The starting design is an antibody Fv, a heavy and a light variable domain, set against a HEPN domain-containing protein from Chloroflexota.

Target sequence: MSFDWSDYLKLAEALTRDPVSPGPEEASLRTAISRAYYAAYRSASNLAASRGEIVPSGLASDHGLVIAHFRNATDPARRKIGAGLSRLRGNRNKADYDDVFTGRPADTARSSVALARNILNALGSL

Starting design: VH: QVQLVESGGGVVQPGRSLRLSCAASGFTFRSYHMHWVRQAPGKGLEWVAIIYGKTDKTYYADSVKGRFTISRDNSKNTLHLQMNSLRAEDTAIYYCARDLQGGSEEEDFNVMAVWGQGTTVTVSS VL: QSVLTQPPSVSEAPRQRVTISCSGSSSNIEFNLVNWYQQFPGKAPKLLIYYNNNRPSGVSDRFSGSKSGTSASLAISGLQSEDEAYYYCAAEDDDRNGLVFGGGTKLTVL

Modelled complex:
């Protein structure tokens, strides 16, 4: 059975509404931000690969490959998906790698889960 | 208490210049994106410009691009709007607003979370 | 005229529910996030709803936002006379490299 990547978005939405206690609140929100990106990224990558549009290498460069594929598409909906993935990736980089989170993690999590939901919906309509 | 107080409005002739100021207090001014929004008499809201926190990168509505310049003075916690080549259609109440966050432009969706009370600009012959 | 389309006015009786619609496009509502602002006459706007459906601290849970496709909606339940105001939707617009507003909706409580 293959993993349903949209379950990461369900988890991210739950962590954003009710950060884990007694665990650190910011870690829950950073996890939500990161998983929202991966839900959208993996769903987009799998769709493009299933249609023969890309051949993922399995390497970290795949993030840029997938995003560029959508951003450079002739179809406006795909270009919007690519732009959204790029925004989510920026938030994920901050959540995963920055020792100090600039901004308010709760609001960044809220925007990341909302944007990831938009992208999943758009992918379902392609 | 987050406060934003605009000043510098007035009556000017078309083609002239005016400089608006917005005094900010109660938050780390340099960290937040800041906006100008205007509202012509009896009309709706129109976004004018943004200056991003930390980077000071700027973007403008097409209606003012090339004529208006948004800037900030972080040492005085003051936002500015330099308005050149004013036209009658620039007549409006001008609000300054603080964004919800001050992250990078690629990550943030802009939201005007805190607003001043506005300053009135009238451009008439 | 305005990039986002709102009805010019809506009205409803006290204690009832009203919705205010906001229609846009793929360059704004569909792929970006929708915010709502409340403005009383003679006053500055106030943030009411952000990122489609989040309420700032101090905003009553009688206010809620939703979005489907290129349309967004503000719902107000348990209408009170204090809710009489103008309501504006807003979003980023990719084609304009900035923010766009709806034309505003005047709410009247009958």
């Amino acid at each position: 059975m293959s993993f349903d990547w949209s379950d990461y978005l369900k988890l991210a939405e739950a962590l954003t509404r009710d950060p884990v206690s007694p665990g650190p609140e910011e870690a829950s929100l950073r996890t939500a931000i990161s998983r929202a990106y991966y839900a959208a990224y993996r769903s987009a990558s799998n769709l493009a690969a299933s249609r023969g549009e890309i051949v993922p290498s399995g390497l970290a460069s795949d993030h840029g490959l997938v995003i560029a594929h959508f951003r450079n598409a002739t179809d406006p909906a795909r270009r919007k998906i690519g732009a959204g993935l790029s925004r989510l990736r920026g938030n994920r980089n901050k959540a995963d790698y920055d020792d100090v989170f600039t901004g308010r993690p709760a609001d960044t999590a809220r925007s990341s889960v909302a944007l990831a939901r938009n992208i999943l919906n758009a992918l379902g309509s392609l | 208490q987050v406060q934003l107080v605009e000043s510098g409005g007035g009556v000017v002739q078309p083609g002239r210049s005016l400089r608006l100021s917005c005094a900010a207090s109660g938050f780390t001014f340099r960290s937040y994106h800041m906006h100008w929004v205007r509202q012509a008499p009896g009309k709706g809201l129109e976004w004018v410009a943004i200056i991003y926190g930390k980077t000071d990168k700027t973007y403008y509505a097409d209606s003012v691009k090339g004529r208006f310049t948004i800037s900030r003075d972080n040492s005085k916690n003051t936002l500015h709007l330099q308005m050149n080549s004013l036209r009658a259609e620039d007549t409006a109440i001008y609000y300054c607003a603080r964004d919800l966050q001050g992250g990078s432009e690629e990550e943030d969706f802009n939201v005007m979370a805190v607003w001043g009370q506005g300053t009135t600009v009238t451009v008439s012959s | 005229q305005s990039v986002l389309t709102q009805p010019p006015s809506v009205s409803e009786a006290p204690r009832q529910r009203v919705t205010i619609s906001c229609s846009g496009s793929s360059s704004n509502i569909e792929f970006n996030l929708v915010n709502w602002y409340q403005q009383f006459p003679g006053k500055a706007p106030k943030l009411l709803i952000y990122y489609n459906n989040n309420r700032p601290s101090g905003v009553s849970d009688r206010f809620s936002g939703s979005k489907s496709g290129t349309s967004a909606s503000l719902a107000i339940s348990g209408l009170q006379s204090e809710d009489e105001a103008y309501y504006y939707c807003a979003a980023e617009d990719d084609d304009r490299n900035g923010l766009v507003f709806g034309g505003g909706t005047k709410l009247t409580v009958l």

Residues are numbered sequentially along each chain, not by an antibody scheme. Binder residues are marked heavy or light, and all others belong to the target. Every structure and outcome here is a computed prediction, and none comes from an experiment.

The Fv sits on a mostly helical surface rich in arginine and lysine. From CDR-H3, heavy Phe109 rests against target Arg87 and Leu115, while heavy Leu100 and Gln101 meet the region around Asp107. Light Phe31 covers target Ala77, Lys80 and Ala122, and light Leu33 covers Ser111 and Ala114. Light Tyr50, Tyr51 and Asn54 gather around target Arg110, with the tyrosines also reaching Asp107. In CDR-L3, light Glu92 forms a salt bridge with target Arg87, and light Asp94 forms another with Lys80.

Each step makes one mutation in the running best, which at first is the starting design.

## Step 1: heavy F109W

Heavy F109W is predicted to weaken binding greatly. The phenylalanine lies against target Arg87 and Leu115, whereas the tryptophan variant cannot be placed on the target with confidence. Both side chains are aromatic, so a plausible inference is that the larger indole does not fit the space. Heavy Phe109 stays.

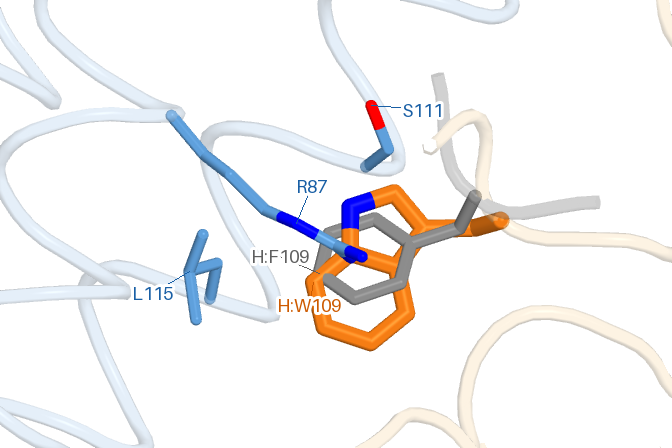
Heavy F109W beside target Arg87, Ser111 and Leu115, with the old side chain in gray, the new one in orange and target residues in blue. These views use one predicted model apiece and draw its polar contacts as dashes; a bond that most other predictions lack is treated as absent in the text.

## Step 2: light I29D

A large loss of predicted binding follows light I29D. Light Ile29, in CDR-L1, has no stable contact with the target, and the aspartate variant has no reliable docked position, so contacts do not explain the result. A hydrophobic residue here commonly anchors the loop to its own domain, and a charge may disturb that support. The mutation is dropped.

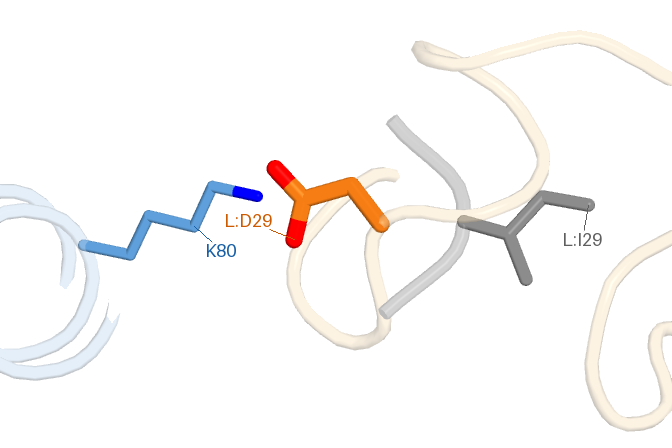
Light I29D, shown with target Lys80.

## Step 3: light N54D

Light N54D is also predicted to weaken binding sharply. The asparagine, in CDR-L2, lies against target Arg110. An aspartate has nearly the same shape and could in principle pair with the arginine, yet the modelled complex becomes uncertain. Perhaps a negative charge is unwelcome on a patch that also holds target Asp107. The asparagine is kept.

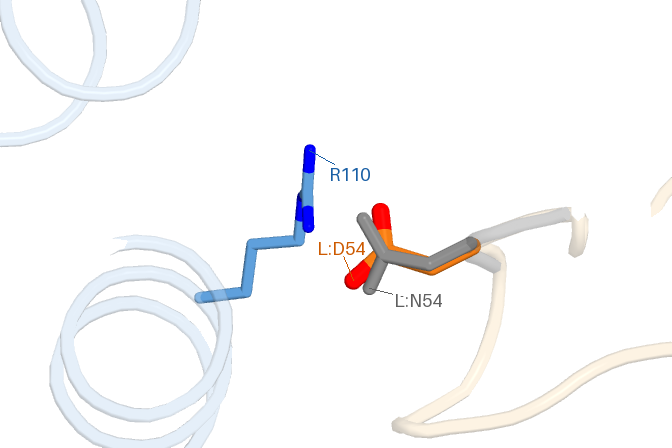
Light N54D next to target Arg110.

## Step 4: heavy E106D

Heavy E106D leaves predicted binding about the same. The glutamate only grazes target Arg87, while the aspartate variant hydrogen bonds to it through the backbone. Elsewhere, heavy Gln101 loses its hydrogen bond to target Thr108. The gain and loss may offset each other, and the running best is unchanged.

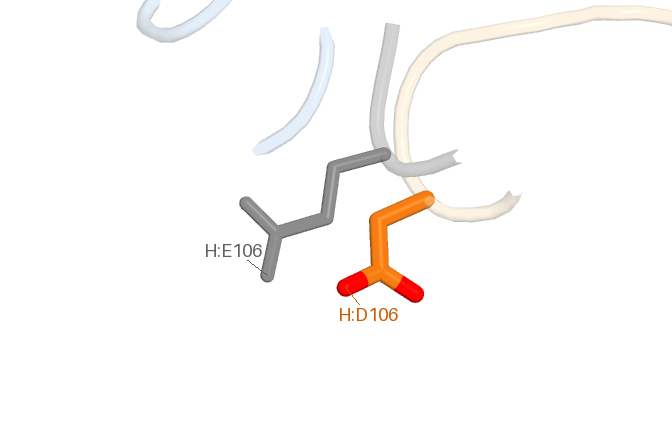
Heavy E106D, with no target residue near enough to be drawn.

## Step 5: heavy E107N

Heavy E107N is predicted to strengthen binding. The glutamate lies against target Gly90, and the asparagine keeps that contact while adding Asn91. A shorter, neutral amide probably settles more easily against this part of the helix, where it can both donate and accept hydrogen bonds. This variant becomes the running best.

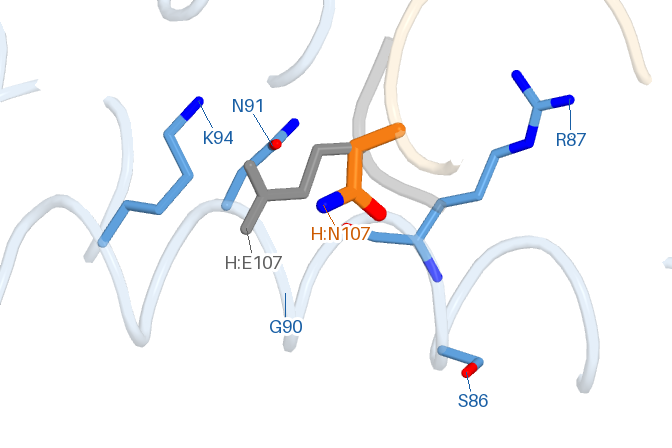
Heavy E107N with target Ser86, Arg87, Gly90, Asn91 and Lys94.

## Step 6: light N52D

With light N52D, predicted binding strengthens. Old and new side chains alike only brush target Ala114 and Asn118, and light Lys67 loses its hydrogen bond to Asn118, so the contacts do not account for the gain. An extra negative charge may suit the generally basic surface at a distance. The mutation is carried forward with heavy E107N.

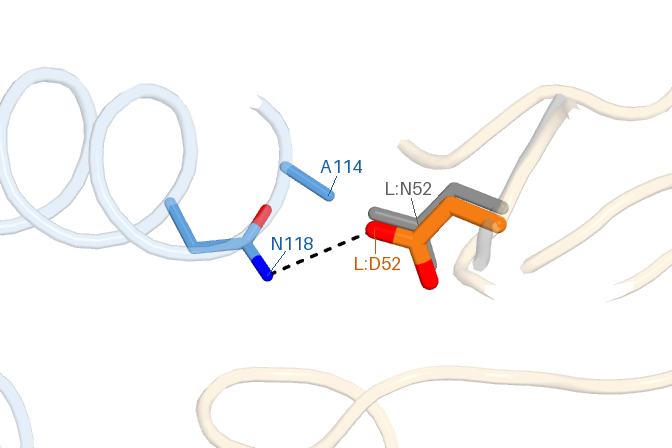
Light N52D near target Ala114 and Asn118.

## Step 7: light Y51R

Light Y51R is predicted to weaken binding severely. The tyrosine, in CDR-L2, spreads across target Asp107, Arg110 and Ser111, but the arginine variant finds no dependable placement. Arginine could pair with Asp107, yet it would also bring a positive charge close to Arg110 and give up the broad ring. Either cost could explain the loss. Light Tyr51 remains.

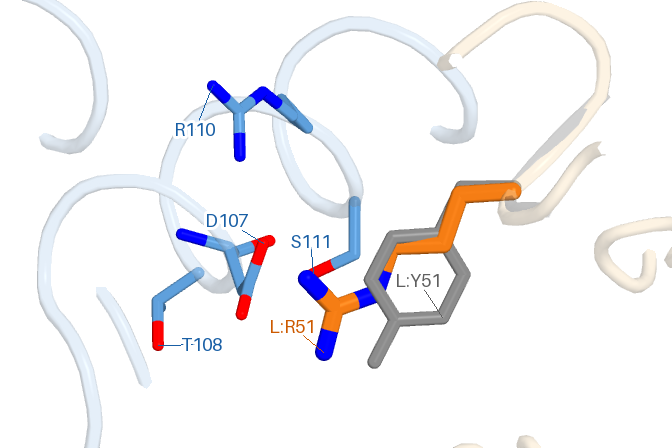
Light Y51R, with the variant laid onto the earlier design's pose, beside target Asp107, Thr108, Arg110 and Ser111.

## Step 8: light F31D

Predicted binding weakens greatly with light F31D. In the running best, this CDR-L1 phenylalanine covers target Lys80, Ile81 and Ala122. The aspartate keeps only Lys80, with which it forms a salt bridge. Meanwhile light Asp94 loses its own bridge to that lysine, and light Ser26 loses touch with it. Hydrogen bonds to target Asn118 return from light Lys67 and the backbone of light Asn32.

The salt bridge has thus merely changed hands, while a nonpolar patch has lost its cover, which is the likely cost. The phenylalanine is retained.

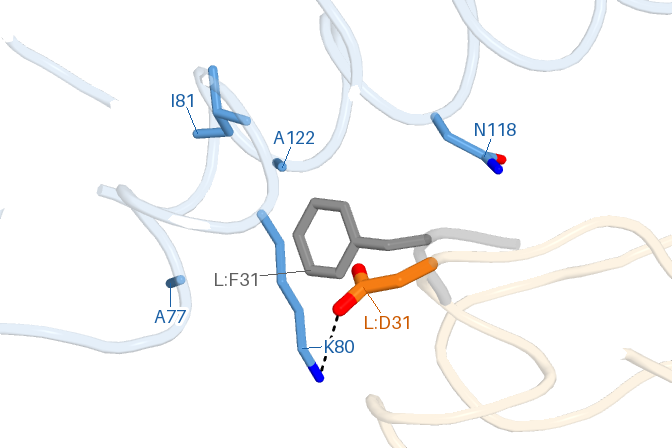
Light F31D with target Ala77, Lys80, Ile81, Asn118 and Ala122.

## Step 9: light D94E

Light D94E is predicted to weaken binding. Either acid forms a salt bridge with target Lys80, so the contacts do not distinguish them. Glutamate is longer by a methylene group, and may pay more in lost flexibility to make the same pairing. The aspartate stays.

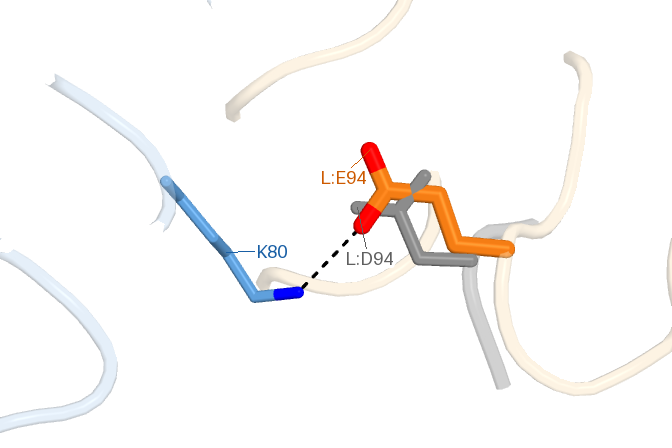
Light D94E beside target Lys80.

## Step 10: light N54E

The prediction for light N54E is weaker binding. The glutamate keeps the asparagine's contact with target Arg110 and adds a salt bridge to it. However, light Tyr50 loses its hydrogen bond to target Asp107, and light Ser26 its contact with Lys80.

Both acids tried here fare worse than the neutral amide, aspartate by more. This suggests that negative charge at this position unsettles the arrangement around target Asp107 and Arg110, even when it finds a partner. Light Asn54 is kept again.

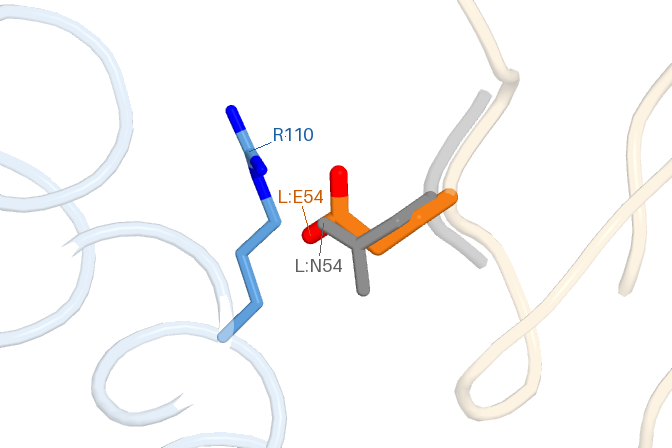
Light N54E next to target Arg110.

## Step 11: light E92N

Light E92N weakens binding in the prediction. The glutamate forms a salt bridge with target Arg87, while the asparagine makes no lasting contact with the target. Being both shorter and uncharged, it presumably can neither reach nor attract the arginine as well. The running best keeps its glutamate.

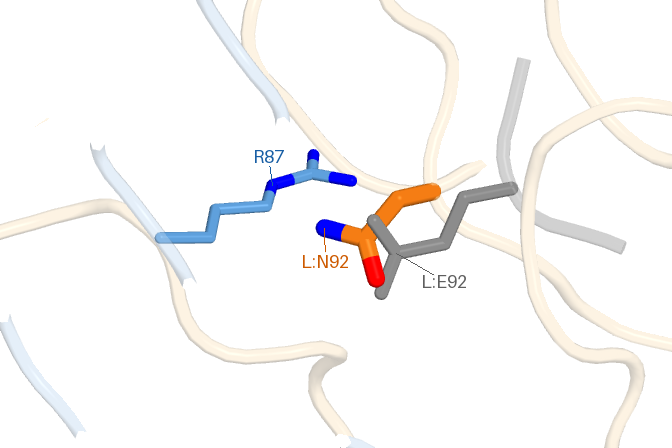
Light E92N, shown with target Arg87.

## Step 12: light Y50R

Binding is predicted to weaken with light Y50R. This framework tyrosine lies against target Asp107 and Arg110 and hydrogen bonds to both. The arginine forms a salt bridge with Asp107 but also presses against the like-charged Arg110, and light Ser26 loses contact with target Lys80. A neutral hydroxyl can serve both members of an oppositely charged pair, which probably makes tyrosine the better fit. The mutation is set aside.

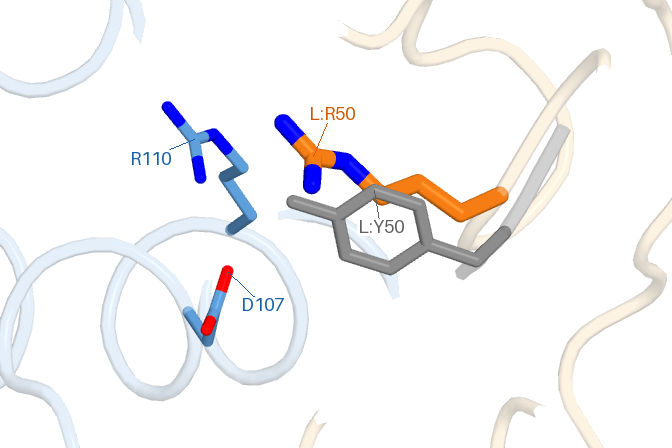
Light Y50R with target Asp107 and Arg110.

## Step 13: heavy D108T

Heavy D108T makes no appreciable difference to predicted binding. Aspartate and threonine both hydrogen bond to target Arg87 through the backbone. Since that bond uses no side-chain atoms from the binder, it is reasonable that it survives the swap. The running best stays as it is.

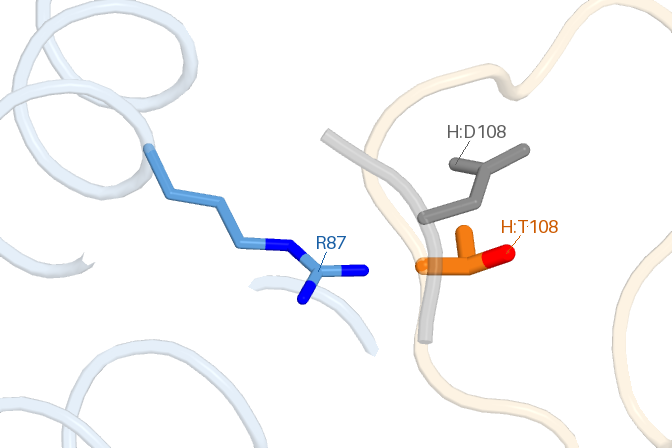
Heavy D108T beside target Arg87.

## Step 14: light S27R

Light S27R is predicted to weaken binding by a wide margin. Serine and arginine alike make only glancing contact with target Lys80. The neighboring light Ser26 loses its contact with that lysine, while heavy Tyr32 and the backbone of heavy Leu100 gain hydrogen bonds to target Arg104. Repulsion from Lys80 may shift the Fv, though these contacts hardly explain so large a loss. The serine remains.

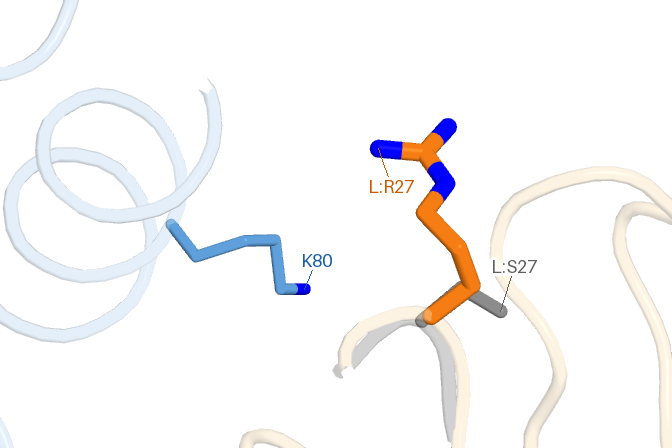
Light S27R near target Lys80.

## Step 15: heavy E105D

Heavy E105D is predicted to strengthen binding. The glutamate has no consistent partner on the target, whereas the aspartate forms a salt bridge with Lys94. The charge is unchanged, so the gain probably comes from geometry, with the shorter side chain holding its carboxylate where the lysine can meet it. The mutation joins the running best.

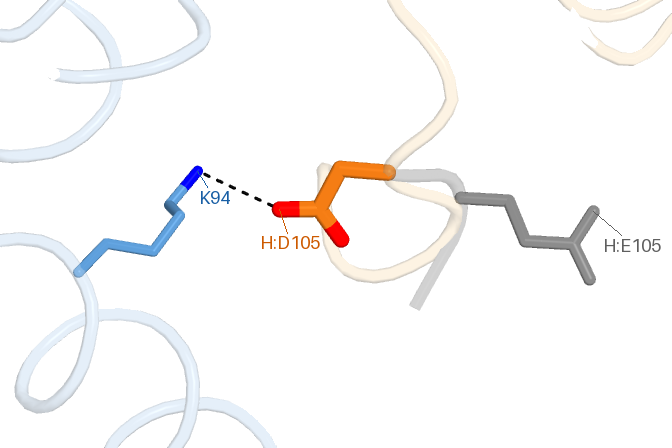
Heavy E105D and target Lys94, with the old binder laid onto the new pose.

## Step 16: heavy G103N

Predicted binding is essentially unchanged by heavy G103N. The glycine makes no regular contact with the target, and the asparagine comes to rest against target Thr102. Elsewhere, light Asn32 loses a hydrogen bond to target Arg87, which may cancel any benefit. The mutation is not carried forward.

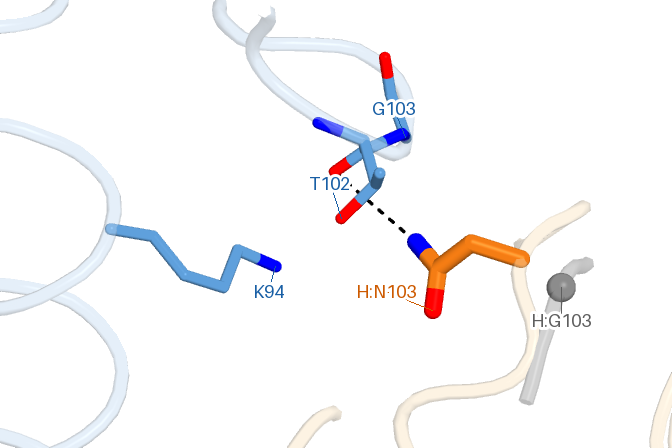
Heavy G103N with target Lys94, Thr102 and Gly103.

## The final design

The best design overall is the one from step 15, carrying heavy E105D/E107N and light N52D.

Final design: VH: QVQLVESGGGVVQPGRSLRLSCAASGFTFRSYHMHWVRQAPGKGLEWVAIIYGKTDKTYYADSVKGRFTISRDNSKNTLHLQMNSLRAEDTAIYYCARDLQGGSDENDFNVMAVWGQGTTVTVSS VL: QSVLTQPPSVSEAPRQRVTISCSGSSSNIEFNLVNWYQQFPGKAPKLLIYYDNNRPSGVSDRFSGSKSGTSASLAISGLQSEDEAYYYCAAEDDDRNGLVFGGGTKLTVL

It is predicted to bind far more strongly than the starting design, and its interface is modelled with confidence. Heavy Asn107 now hydrogen bonds to target Asn91 and Arg87, and light Asn32 also hydrogen bonds to Arg87.

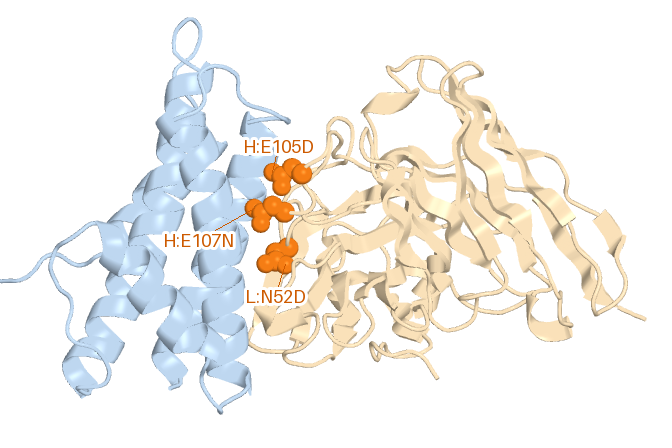
The whole final complex, with the target in pale blue, the binder in pale orange and the side chains that differ from the start as orange spheres.

## What this target wants from a binder

The predictions favor aromatic side chains at the main contact patches: heavy Phe109 on target Arg87 and Leu115, light Phe31 on Lys80, Ile81 and Ala122, and light Tyr50 and Tyr51 across Asp107 and Arg110. Heavy Leu100 and light Leu33 add further contact, though neither is varied.

Around these, they favor acids of the right length: light Glu92 for target Arg87, light Asp94 for Lys80, and heavy Asp105 for Lys94. Aspartate is also preferred at light 52, without a clear partner. Neutral asparagine does better than the acids tried at heavy 107 and light 54, while heavy 103, 106 and 108 tolerate the swaps tried.

The predictions argue against enlarging heavy Phe109 to tryptophan, replacing light Ile29 with an acid, and putting arginine near target Lys80 or Arg110. They also warn against trading an aromatic contact for a salt bridge, since even on this highly charged surface a new ion pair can cost more than it brings.